Interviewer: A phenylalanine on one helix of ribosomal silencing factor RsfS, from Alphaproteobacteria, sits between both chains of an antibody Fv. The target sequence is: MQTRTEKRRDKTILSENKASKAGKQDALASSKHLLQVVQSSLEDDKAEDLVVIELADKSSIADYMVIASGRSQRQVGAMADHLSRALKSAGVTGAKVEGAERCDWVLIDGGDVIVHLFRPEVRAFYNLEKMWGVDLPENVANAGTA

The starting binder is: VH: DVQLQESGPSLVKPSQTLSLTCSVTGDVDPLTRWSWIRKFPGNRLEYMGYVIRLGLPGYNPSLKSRISITRDTSKNQYYLDLNSVTTEDTATYYCANMYNGYWGQGTLVTVSA VL: DIVLTQSPATLSVTPGNSVSLSCRASQSVSNYLHWYQQKSHESPRLLIKAVSTRASGIPSRFSGSGSGTDFTLSINSVETEDFGMYFCQQAYSADNTFGGGTKLEIK

Designer: That is target Phe125, surrounded by VH Tyr99 and VL His34, Leu46 and Lys49. Every structure and outcome here is computationally predicted, not measured. Binder residues carry VH or VL and are numbered sequentially along each chain; unlabelled residues are the target's.

Interviewer: If VL Ala94Val goes into the binder, is the complex more or less stable?

Designer: More stable, by prediction, so this becomes the parent, the best design so far, on which further changes are made. The alanine rests against Met131, while the valine finds no steady partner. The binder shifts, and VL Ala91 loses its backbone hydrogen bond to Asn127. These contacts don't explain the gain.

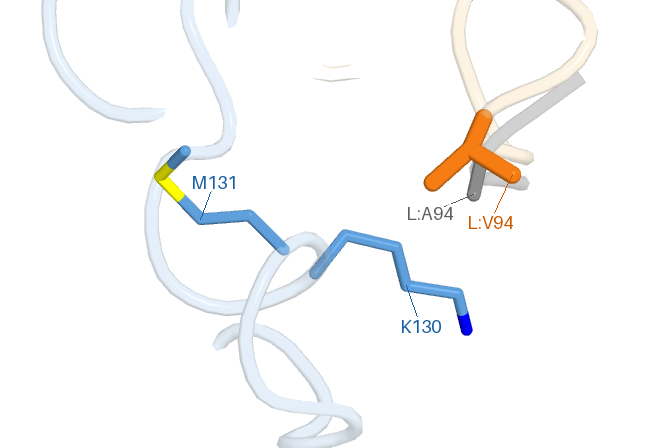
VL Ala94Val near Lys130 and Met131, with the old side chain gray, the new one orange and target residues blue. The close-ups each come from a single predicted structure, whose polar contacts are dashed; the description keeps to bonds found in a majority of the models.

Interviewer: What does VH Leu54Arg do to binding?

Designer: It greatly weakens predicted binding. The leucine, in CDR-H2, nestles against Ile61, Leu107 and Ile114. The arginine variant cannot be placed reliably, so its contacts are unknown, but such a greasy patch probably accommodates a charge poorly.

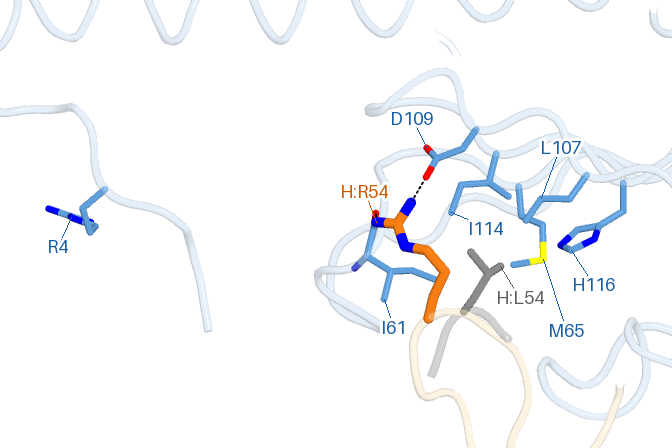
VH Leu54Arg, with target residues including Ile61, Leu107, Asp109 and Ile114.

Interviewer: True or false: the VH Arg53Tyr variant binds less tightly than the parent.

Designer: True, it is predicted to bind less tightly. The arginine forms a salt bridge with Glu98, whereas tyrosine leans on Leu107. The binder moves and picks up contacts elsewhere, but VH Leu54 leaves Leu107 and Ile114, and VH Thr32 loses its hydrogen bond to Tyr126. Those losses seem to outweigh the gains.

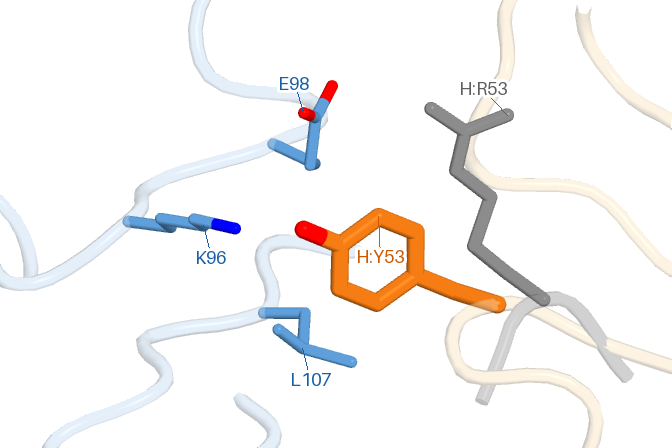
VH Arg53Tyr beside Lys96, Glu98 and Leu107.

Interviewer: Would the VL His34Leu variant outcompete the parent for the target?

Designer: No, it is expected to lose by a wide margin. This CDR-H1 histidine lies against Phe125, and with leucine there is no dependable model of the complex. A flat, partly polar ring may fit here in a way that a branched side chain cannot.

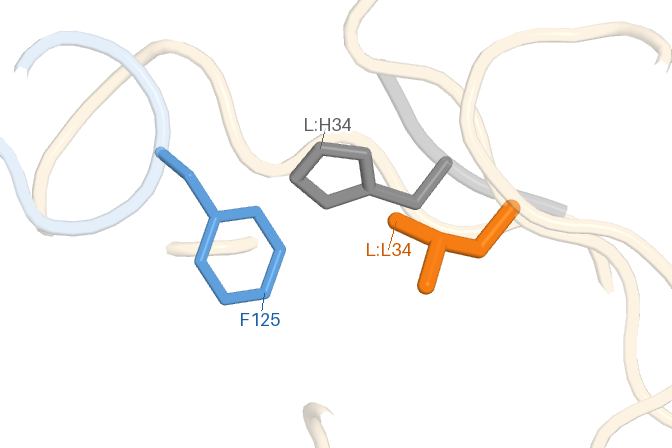
VL His34Leu next to Phe125.

Interviewer: Is binding preserved, improved or reduced following VH Pro57Asp?

Designer: Sharply reduced, in the prediction. The proline only grazes Met131, and the variant's placement is uncertain, so direct contacts explain little. Perhaps proline's rigidity holds CDR-H2 in shape.

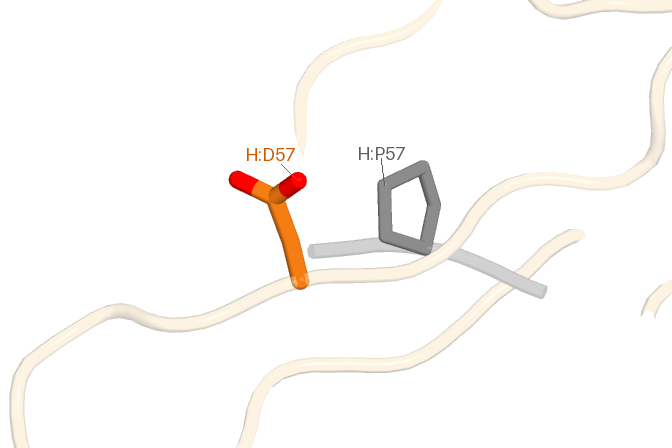
VH Pro57Asp, with no target residue close enough to draw.

Interviewer: With VH Arg33Phe, would the complex be more or less stable?

Designer: More stable, as modelled, and the change carries forward. This CDR-H1 arginine touches Tyr126 and hydrogen-bonds to its backbone. Phenylalanine gives up that bond but lies against Trp105, Tyr126 and Leu128, an aromatic and nonpolar surface that likely suits a ring better. The binder also resettles, adding backbone hydrogen bonds from VL Ala91 to Asn127 and Lys130, and from VL Tyr92 to Asn127.

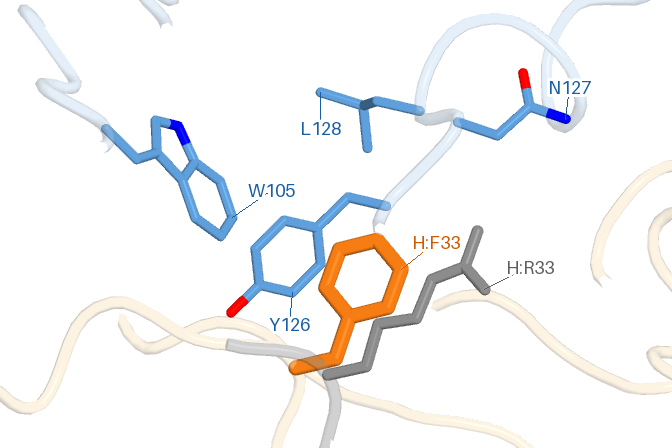
VH Arg33Phe among Trp105, Tyr126, Asn127 and Leu128.

Interviewer: What does VH Gly58Arg do to binding?

Designer: It weakens computed binding. The glycine just brushes Met131, while arginine hydrogen-bonds to that residue's backbone and presses against it and Trp132. However, VL Ala91, Val94 and Asn96 all lose contacts with Lys130. The local gain in CDR-H2 apparently comes at a greater cost to CDR-L3.

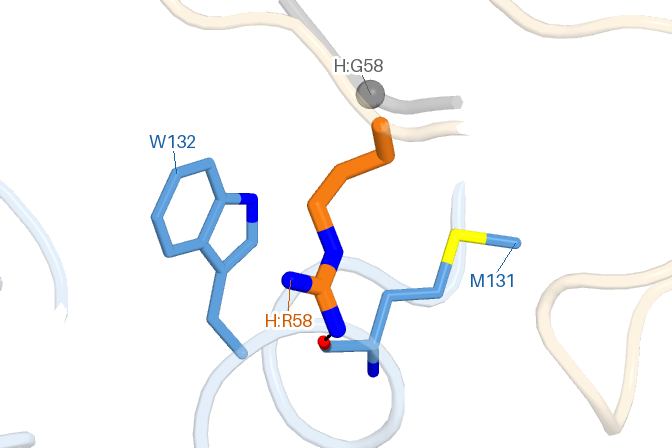
VH Gly58Arg near Met131 and Trp132.

Interviewer: True or false: with VH Phe33 now in place, the VH Arg53Tyr variant binds less tightly than the parent.

Designer: True, and the predicted drop is large. In this parent the arginine touches Glu98 without a salt bridge. Tyrosine keeps that contact and adds Leu107, so packing doesn't account for the result. A positive charge near Glu98 may matter even without a close pairing.

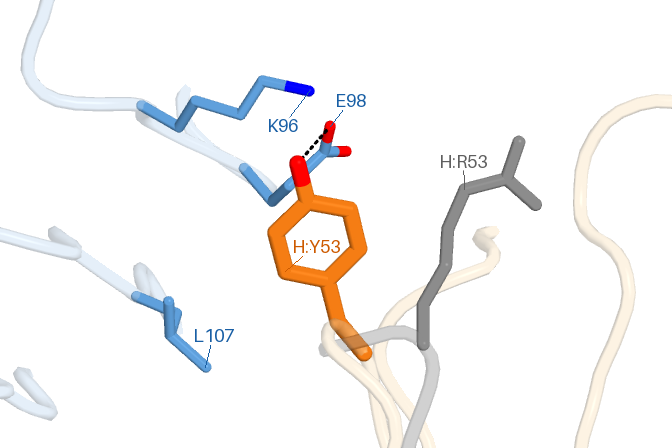
VH Arg53Tyr with Lys96, Glu98 and Leu107.

Interviewer: Would the VH Tyr99Lys variant outcompete the parent?

Designer: No, the prediction has it losing badly. This CDR-H3 tyrosine covers Val122, Phe125 and Tyr126. Lysine reaches Asp104 for a salt bridge but keeps only Tyr126 of the old partners. VH Asp29 also ends up near the like-charged Asp104, and VL contacts with Gly144 and Asn127 drop away. The new ion pair seems a poor trade for the ring's broad packing.

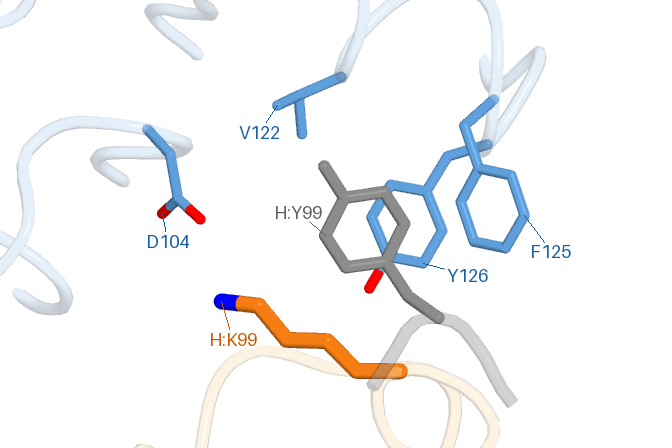
VH Tyr99Lys alongside Asp104, Val122, Phe125 and Tyr126.

Interviewer: Is binding preserved, improved or reduced following VH Asp29Ala + VH Tyr99Phe + VL Tyr92Lys?

Designer: Predicted binding is greatly reduced. VH Ala29 loses the aspartate's contact with Arg102, VH Phe99 keeps the tyrosine's partners, and VL Lys92 swaps a backbone hydrogen bond to Asn127 for a salt bridge with Asp135. Despite some new packing elsewhere, VH Leu31 comes away from Glu98, Trp105 and Leu107. A loosened CDR-H1 could be the cause, but no single change can be blamed.

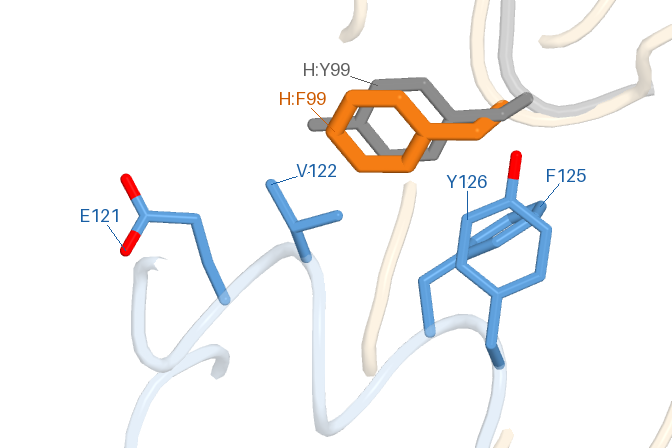
VH Tyr99Phe beside Glu121, Val122, Phe125 and Tyr126.

Interviewer: If VH Tyr50Lys goes in, is the complex more or less stable?

Designer: Much less stable, as computed. The tyrosine sits against Met131, while lysine only skims it and Tyr126. VH Phe33 also loses Trp105, and VH Leu54 loses Ile61 and Ile114. The ring may brace the neighbouring hydrophobic contacts, something a flexible, charged chain would do poorly.

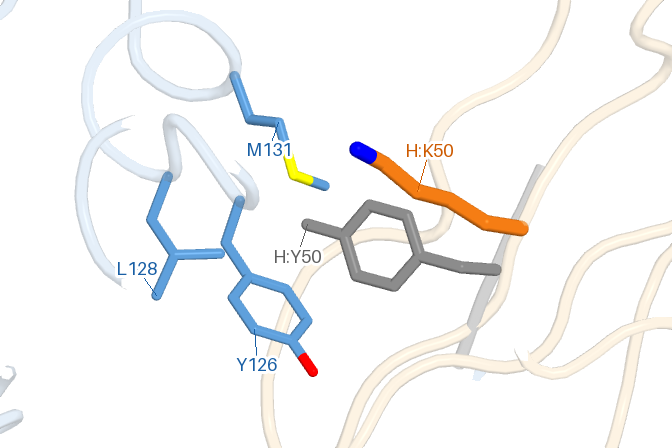
VH Tyr50Lys near Tyr126, Leu128 and Met131.

Interviewer: What does VH Leu56Val + VL Tyr32Val + VL Ser93Thr do to binding?

Designer: It strengthens predicted binding, making this the new parent. VH Val56 keeps the leucine's contact with Trp132 and exchanges Ile61 for Met131. VL Val32 gives up the tyrosine's packing against Asn127, Leu136 and Ala141, and VL Thr93, like the serine, hardly reaches Lys130. Meanwhile VH Ile52 settles onto Leu128 and Met131. A snugger CDR-H2 may explain the gain, but the credit belongs to the whole set.

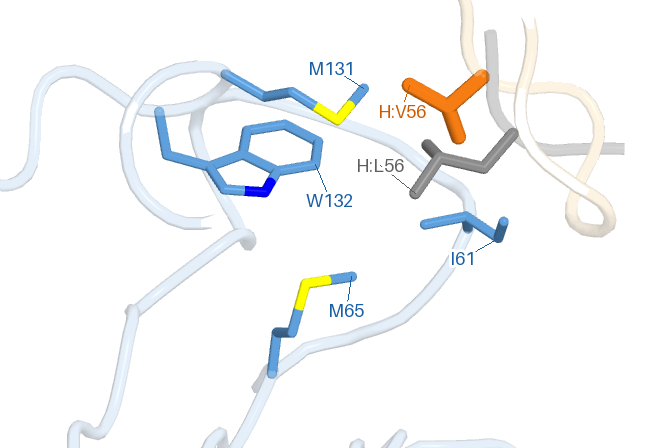
VH Leu56Val among Ile61, Met65, Met131 and Trp132.

Interviewer: True or false: the VH Leu54Gly variant binds less tightly than the parent.

Designer: True, far less tightly in the model. Leucine fills the patch at Ile61, Leu107 and Ile114, which glycine scarcely touches. VH Ile52 also loses Leu128 and Met131, and VH Val56 loses Met131. Since arginine fares badly here too, the position seems to need bulk that is nonpolar.

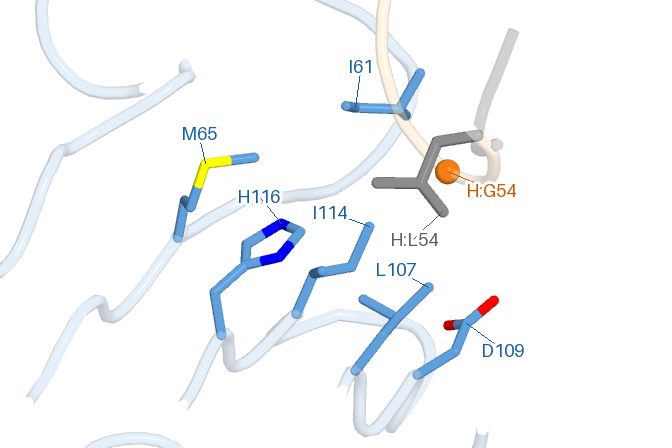
VH Leu54Gly, with target residues including Ile61, Leu107 and Ile114.

Interviewer: Would the VH Arg53Gly variant outcompete the parent?

Designer: No, it is predicted to fall far behind. This parent's arginine forms the salt bridge with Glu98, while glycine makes only faint contact with Glu98 and Leu107. VH Ile52 also slides from Leu128 and Met131 to Trp105. Neither tyrosine nor glycine stands in for arginine, which suggests that a long, positive side chain matters.

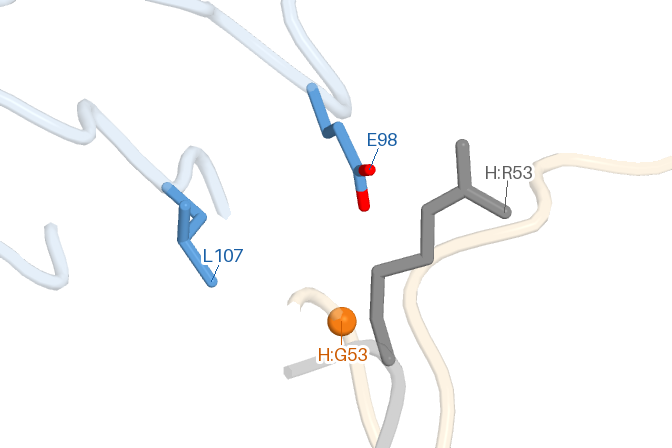
VH Arg53Gly next to Glu98 and Leu107.

Interviewer: Which design comes out best overall?

Designer: The one carrying VH Arg33Phe + VH Leu56Val + VL Tyr32Val + VL Ser93Thr + VL Ala94Val. It is predicted to bind far better than the start, and its interface is modelled with confidence. Its sequence is: VH: DVQLQESGPSLVKPSQTLSLTCSVTGDVDPLTFWSWIRKFPGNRLEYMGYVIRLGVPGYNPSLKSRISITRDTSKNQYYLDLNSVTTEDTATYYCANMYNGYWGQGTLVTVSA VL: DIVLTQSPATLSVTPGNSVSLSCRASQSVSNVLHWYQQKSHESPRLLIKAVSTRASGIPSRFSGSGSGTDFTLSINSVETEDFGMYFCQQAYTVDNTFGGGTKLEIK

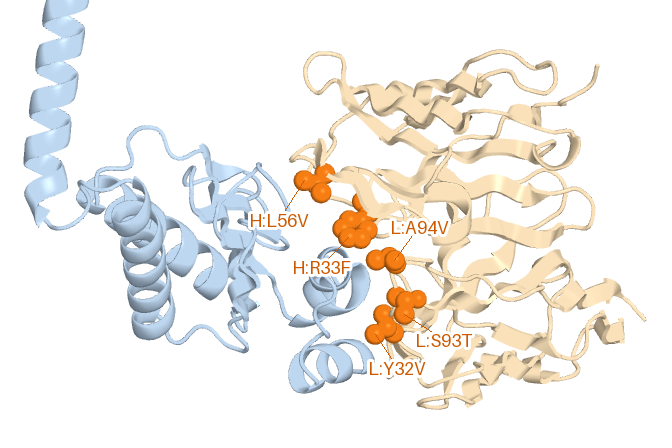
The whole final complex, with the target pale blue, the binder pale orange and side chains that differ from the start as orange spheres.

Interviewer: So what does this target want from a binder?

Designer: The predictions favor a hydrophobic centre supplied mostly by VH. That means aromatic rings at VH 33 against Trp105, Tyr126 and Leu128, at VH 50 against Met131, and at VH 99 across Val122, Phe125 and Tyr126. Aliphatic side chains complete it: VH Leu31 by Trp105, VH Leu54 on Ile61, Leu107 and Ile114, and VH Ile52 and Val56 around Met131.

Around that centre, they favor VH Arg53 facing Glu98, VL His34 beside Phe125, and proline at VH 57. The best model also has CDR-L3 hydrogen-bonding to Asn127 and Lys130.

They argue against putting a positive charge at VH 50, 54 or 99, stripping VH 53 or 54 down to glycine, and accepting a new salt bridge or hydrogen bond at the expense of established contacts.